Researcher: What is the target?

Modeller: It is a phage tail terminator protein from Undibacterium. All structures and binding effects here are computed predictions, not laboratory measurements.

Researcher: The target sequence is: MKEDDDYLMLEDLLVERIKSELPDIKAVMTAMDLASVQGARQIEPAVHVVYLGDEVGDDSSSQGGNGAAQVVTQQWMVVLVVKFAGTVASGKGNRKKAGPLITKLLRTLSGWQPKGAFRPLRRIRAPKVGYDNGFAYYPYAFKTTLVLKGST

The starting minibinder, of 69 residues, is: DEEEVKELLREFREAIGKGEENYDGLFEKAKRVAEKGSPRHIRLVRELVKALREGRRDAALVIILRFFI

Co-folded model of the target and the binder:
């Protein structure tokens, strides 16, 4: 049943994987949820799943013949959002909680083999950690490869 | 004001999603909107412009996300 696979199905698979493996994450959100989120009521710890697009181009797909297959690499980012500092220099305690979550998140996704046509996730470069408005943003990015077969 | 900043950021997100290659018009609008904004808005817009000039769409999307959180 792979011919009708949703090209962006990995979004749902990432959400389900993170929810099931990381119960301490209070919310897992996608780009469609972003428009309804207000900073004052941000649920945390949270993970945002973001599609970064794809890359086509693998001239090493040298199977010959009709050449009807296309190798694509999708890039996905997960952004862990945690509240870090109160009014006191207690950020040490909040960051200590983020560290174990980061480790679990990376272990859960690195090398994970999703269902369907997706190859195991491999970690790639991501933006640096950011701090804004009392929240810390830990972005991590992954790639996966799949083969799209042309119309028959 | 904050609504202008929100609208600007939505325009950037839309342009990034379309695969836009030239952001000069949006950069000019960003300068004008940022001059009216808070210091936080100015910093976010500056970071966003820098990220897009460097071709870093991933960083730009995180910056936009930070504003709406």
């Amino acid at each position: 049943m792979k011919e009708d696979d949703d090209y962006l199905m990995l979004e749902d698979l990432l959400v389900e994987r993170i929810k099931s493996e990381l119960p301490d994450i209070k919310a897992v959100m996608t780009a469609m949820d972003l428009a309804s989120v207000q900073g004052a009521r941000q649920i945390e710890p949270a993970v945002h799943v973001v599609y970064l697009g794809d890359e086509v181009g693998d001239d090493s797909s040298s199977q010959g013949g009709n050449g009807a297959a296309q190798v694509v690499t999708q890039q996905w980012m997960v952004v862990l959002v945690v509240k870090f500092a109160g009014t006191v220099a207690s950020g040490k305690g909040n960051r200590k909680k983020a560290g174990p979550l980061i480790t679990k998140l990376l272990r859960t996704l690195s090398g994970w083999q999703p269902k369907g046509a997706f190859r195991p996730l491999r970690r790639i470069r991501a933006p640096k950690v950011g701090y804004d408005n009392g929240f810390a943003y830990y972005p991590y990015a992954f790639k996966t490869t799949l083969v799209l077969k042309g119309s028959t | 004001d904050e609504e202008e900043v929100k609208e600007l950021l939505r325009e950037f997100r839309e342009a990034i999603g379309k695969g836009e290659e030239n952001y000069d018009g949006l950069f000019e609008k960003a300068k004008r909107v940022a001059e009216k904004g808070s210091p936080r808005h100015i910093r976010l817009v500056r970071e966003l412009v820098k990220a897009l000039r460097e071709g870093r769409r991933d960083a730009a999307l995180v910056i936009i996300l930070r504003f709406f959180i």

Where do they meet?

Modeller: The binder's fourth helix lies across target strands carrying H48, L52, M77, V79, V81 and Y137. Target L34, P127 and the acidic D132 border this largely nonpolar surface.

Researcher: What is the predicted effect on binding of L to Y at binder position 65?

Modeller: Decline. The leucine, in helix 4, rests against target L34, H48 and V79. With tyrosine, no reliable binding arrangement emerges, perhaps because the ring is too bulky there. The starting design remains the current lead.

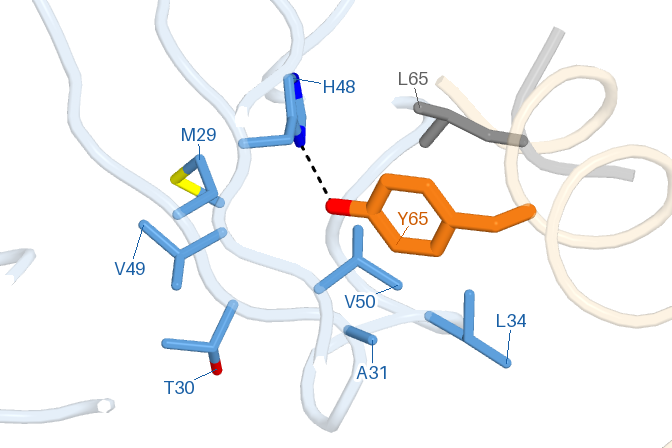
L to Y at position 65 near target L34, H48 and V50, with the old side chain gray, the new one orange and target residues blue. Only one of the repeated predictions is pictured each time, with dashes for its possible hydrogen bonds; only those that persist from model to model count as bonds in the text.

Researcher: What is the expected outcome of I to R at position 69?

Modeller: Probably much improved binding. At the binder's tip, isoleucine touches target H48, V81, F135 and Y137. Arginine keeps all but F135, adds target V37 and R41, and hydrogen bonds to H48 and the I43 backbone. Its long stem seems to preserve packing while its head reaches polar partners. This variant becomes the current lead.

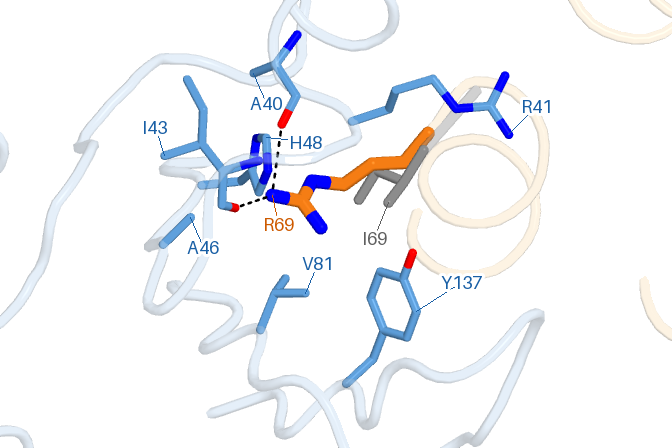
I to R at position 69, with target R41, I43, H48, V81 and Y137.

Researcher: If you tried R to V at position 69, what would you anticipate?

Modeller: A large decline in predicted binding. Valine touches only target Y137, and the hydrogen bonds disappear, as does binder R66's salt bridge to target D132. A short nonpolar side chain apparently cannot span this site. Arginine stays.

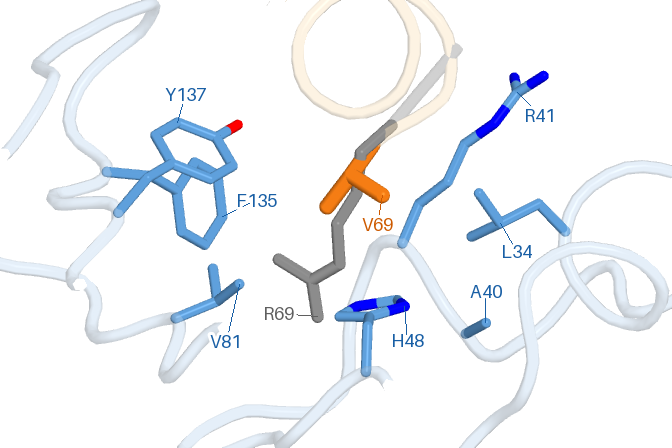
R to V at position 69, with target R41, H48, V81 and Y137.

Researcher: Should R to K at position 10, R to L at 13 and G to Q at 17 go into affinity maturation?

Modeller: Yes; together they are predicted to boost binding. All sit in helix 1. Position 10 gives up a faint contact with target L34, position 13 keeps L34 but leaves target M32, and the new glutamine picks up M32, where glycine had no lasting contact. No single change can take the credit, and all three enter the current lead.

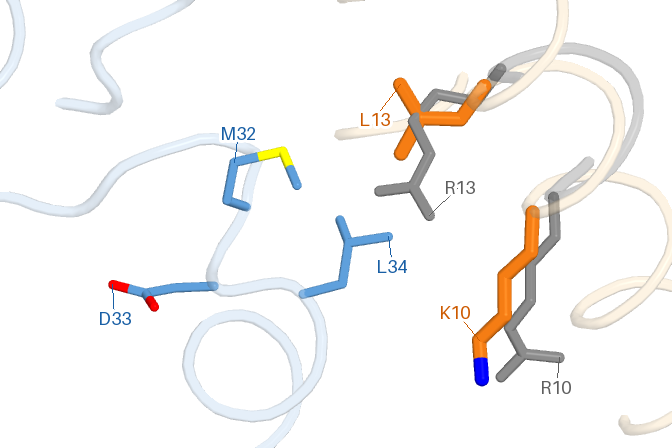
R to L at position 13 and R to K at 10, with target M32, D33 and L34.

Researcher: Briefly, what is predicted for Q to L at position 17, R to E at 40, L to M at 44 and R to M at 56?

Modeller: A steep decline, with no dependable placement of the binder. In the current lead, Q17 touches target M32, loop residue R56 lies against target R125, and in helix 3, L44 grazes target D132 while R40 forms a salt bridge with it. Glutamate might repel that aspartate, but the four effects cannot be separated. None is kept.

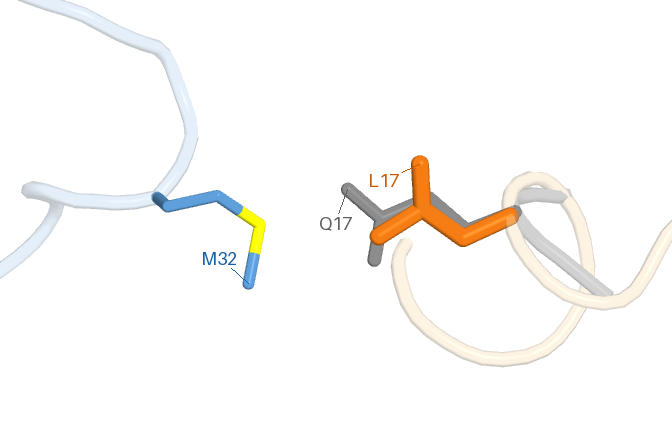
Q to L at position 17, overlaid on the earlier design's pose beside target M32.

Researcher: What outcome is expected from K to R at position 6, A to V at 59, L to I at 65 and R to K at 66?

Modeller: Probably improved binding. In helix 4, valine offers target P127 more nonpolar surface than alanine, and isoleucine retains target H48, V79 and Y137 while losing V37. Lysine still touches target D132 and Y137, without the salt bridge. In helix 1, position 6 moves from brushing target Q38 to sitting near the like-charged R41. These mixed contacts do not readily explain the gain, but all four changes join the current lead.

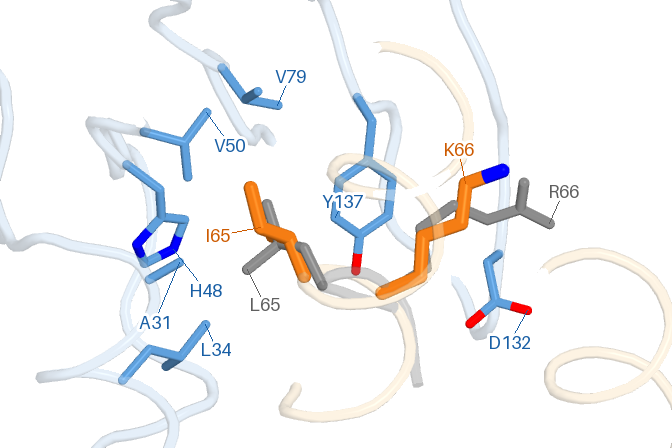
L to I at position 65 and R to K at 66, with target H48, V79, D132 and Y137.

Researcher: What would you anticipate from L to V at position 61?

Modeller: Essentially no change in predicted binding. This helix 4 residue keeps target V50 and adds L52 and M77, so touching more residues need not help. The current lead keeps leucine.

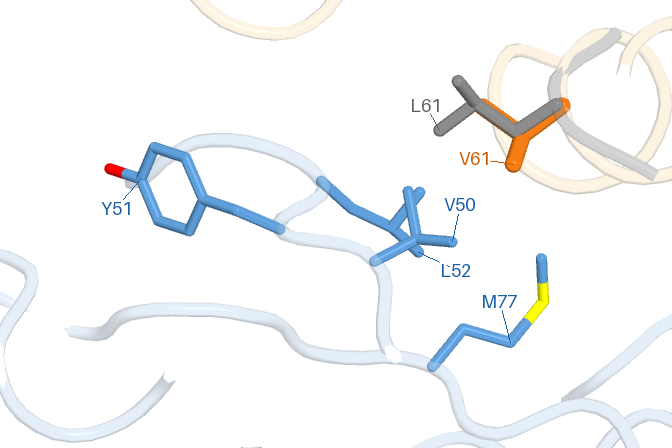
L to V at position 61, with target V50, L52 and M77.

Researcher: Should R to A at position 57, D to S at 58 and F to R at 68 go forward?

Modeller: No; they are predicted to undermine binding severely, leaving the binder without a convincing docked position. In the current lead's helix 4, R57 skims target L52, D58 meets target P127, and F68 covers target L34 and A35. Putting a charge on that last nonpolar patch could be costly, though the two shortened side chains may also matter.

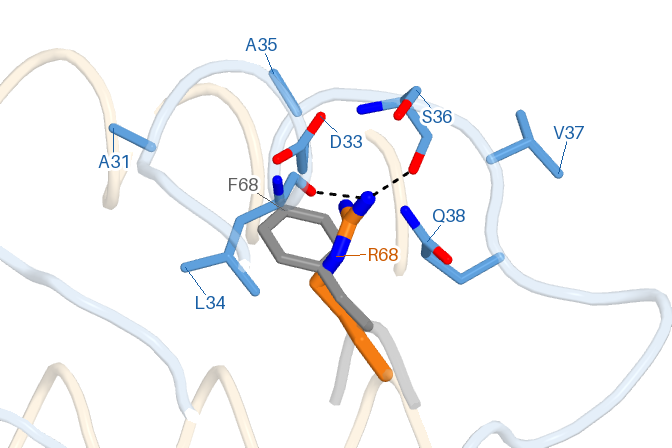
F to R at position 68, with target A31, L34 and A35.

Researcher: What is the predicted binding consequence of E to F at position 14?

Modeller: None. The ring, on helix 1, keeps glutamate's contact with target M32 and adds A35. Binder Q17 gains a hydrogen bond to the target Y51 backbone, while binder R43 loses a salt bridge to target D132. Gains and losses may cancel, and glutamate stays.

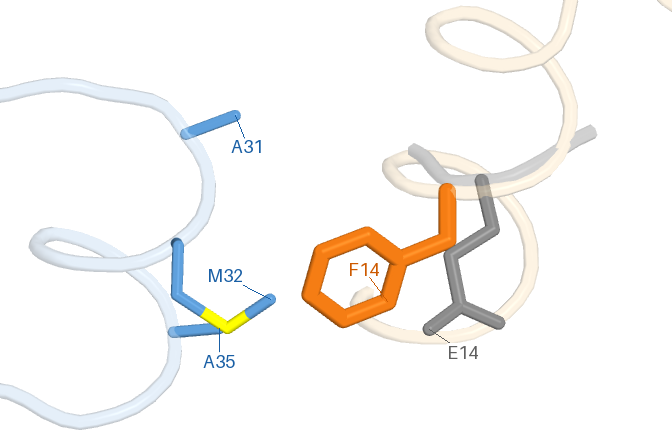
E to F at position 14, with target A31, M32 and A35.

Researcher: What is the expected outcome of R to L at position 69?

Modeller: Probably diminished binding. Leucine settles against target V81, F135 and Y137, but cannot reproduce arginine's hydrogen bonds to target H48 and the backbones of R41 and I43. As with isoleucine and valine, nonpolar contact alone seems a poor substitute. The current lead is unchanged.

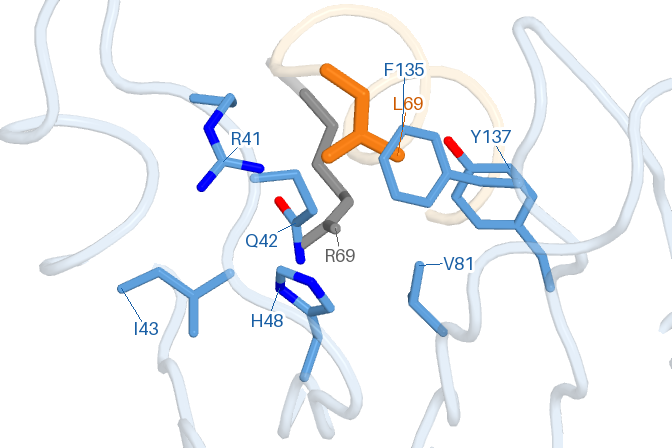
R to L at position 69, with target R41, I43, H48, V81, F135 and Y137.

Researcher: If you tried V to L at position 59, what would you expect?

Modeller: Essentially the same modelled binding. Both side chains lean on target P127, and the extra carbon finds no new partner. Valine is retained.

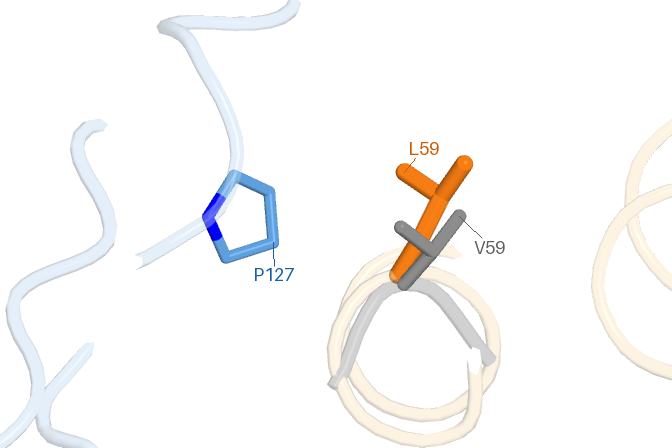
V to L at position 59, with target P127.

Researcher: Does I to Q at position 65 belong in affinity maturation?

Modeller: No; it is predicted to weaken binding greatly. Isoleucine sits among target H48, V79 and Y137, whereas the glutamine variant yields no trustworthy complex. A plausible reason is that burying an amide here costs its bonds to water without replacing them.

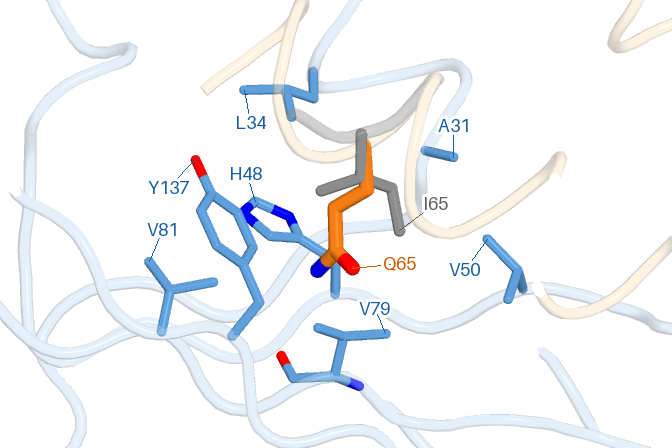
I to Q at position 65, overlaid on the earlier design's pose near target H48, V79 and Y137.

Researcher: Give me a verdict on the binding prediction on F to L at position 68.

Modeller: Improvement. Leucine holds on to target L34 and releases A35. Binder K10 now hydrogen bonds to that alanine's backbone, and binder Q17 gains target A31 and V50, although binder L13 and E14 leave target M32. The smaller side chain may let helix 1 settle more favorably. This becomes the current lead.

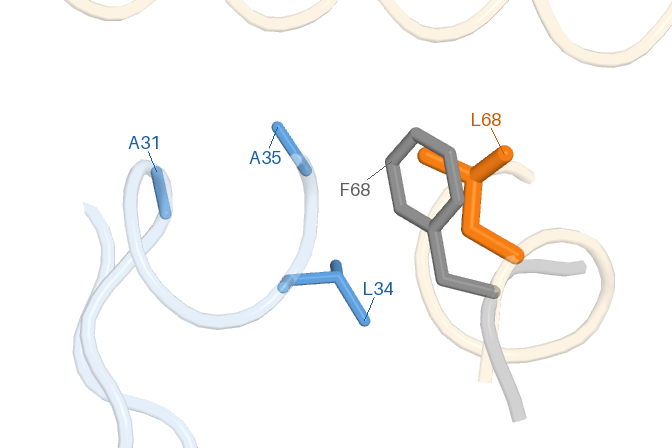
F to L at position 68, with target A31, L34 and A35.

Researcher: What is expected of I to V at position 65?

Modeller: Probably greatly diminished binding. Valine keeps target H48 and Y137 but loses L34 and V79, and binder Q17 loses its packing against target V50 and Y51. Being one carbon shorter seems to leave the space underfilled. Isoleucine stays.

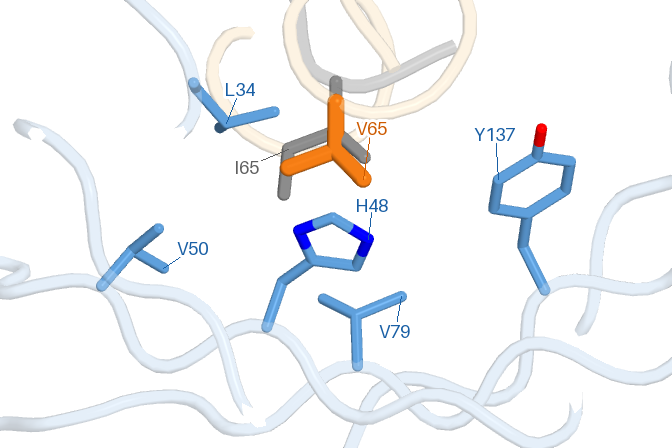
I to V at position 65, with target L34, H48, V79 and Y137.

Researcher: What would you anticipate from V to A at position 5, S to T at 38, I to V at 42 and L to F at 68?

Modeller: A decline in computed binding. The first three, in helix 1, a loop and helix 3, make no lasting target contact before or after. Phenylalanine regains target A35, while binder K10 loses its hydrogen bond there and binder Q17 leaves target A31 and V50. That mirrors the single change at 68, though the others could affect the binder's fold. The variant is set aside.

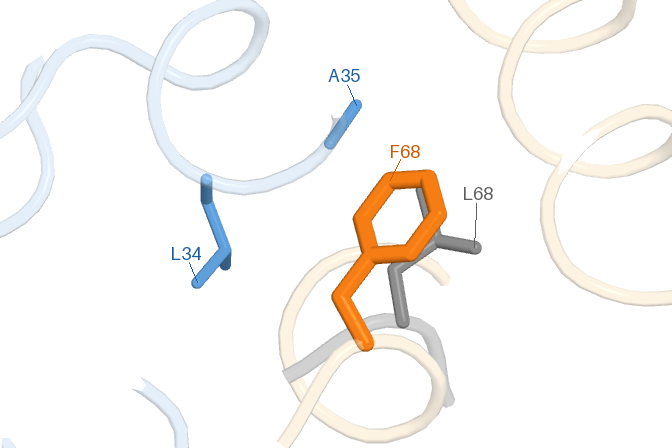
L to F at position 68, with target L34 and A35.

Researcher: Should K to R at position 10, R to K at 56, R to Q at 57 and K to L at 66 be carried forward?

Modeller: No; predicted binding falls sharply. Position 56 lets go of target R125, and 57 loses its packing and backbone hydrogen bond with target L52. Position 10 shifts its hydrogen bond from the backbone of target A35 to that of V37. Leucine at 66 still touches target D132 and Y137 but offers the aspartate no positive charge. Any of these could contribute.

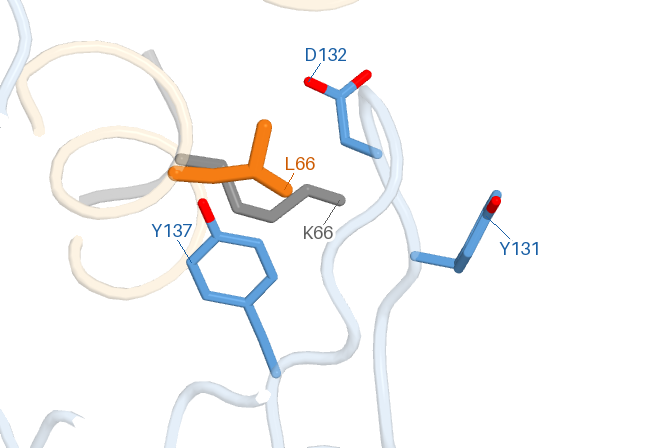
K to L at position 66, with target Y131, D132 and Y137.

Researcher: Which design comes out best overall?

Modeller: The current lead, predicted to bind far better than the start, with a confidently modelled interface. It carries R6, K10, L13, Q17, V59, I65, K66, L68 and R69.

Its sequence is: DEEEVRELLKEFLEAIQKGEENYDGLFEKAKRVAEKGSPRHIRLVRELVKALREGRRDVALVIIIKFLR

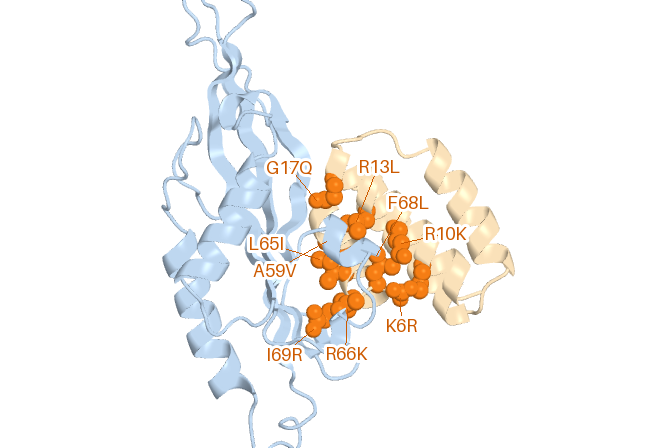
The whole final complex, with the target pale blue, the binder pale orange and side chains that differ from the start as orange spheres.

Researcher: So what does this target want from a binder?

Modeller: The predictions favor an interface carried by helix 4 and the binder's tip. They prefer arginine at 69, combining packing with hydrogen bonds to target H48 and nearby backbone. Position 65 suits a nonpolar side chain the size of isoleucine, against target V79 and Y137, and 68 does better with leucine than phenylalanine beside target L34. Positions 59 and 61 accept valine or leucine, while binder V62 covers target M77, P127 and P139.

Around that core, binder K10, Q17 and R57 hydrogen bond to the target backbone, and binder K66 lies by target D132, though their individual value is unresolved. The predictions argue against tyrosine, glutamine or valine at 65 and purely aliphatic residues at 69. More tentatively, since these come from combined changes, they disfavor arginine at 68 and removing positive charge near target D132.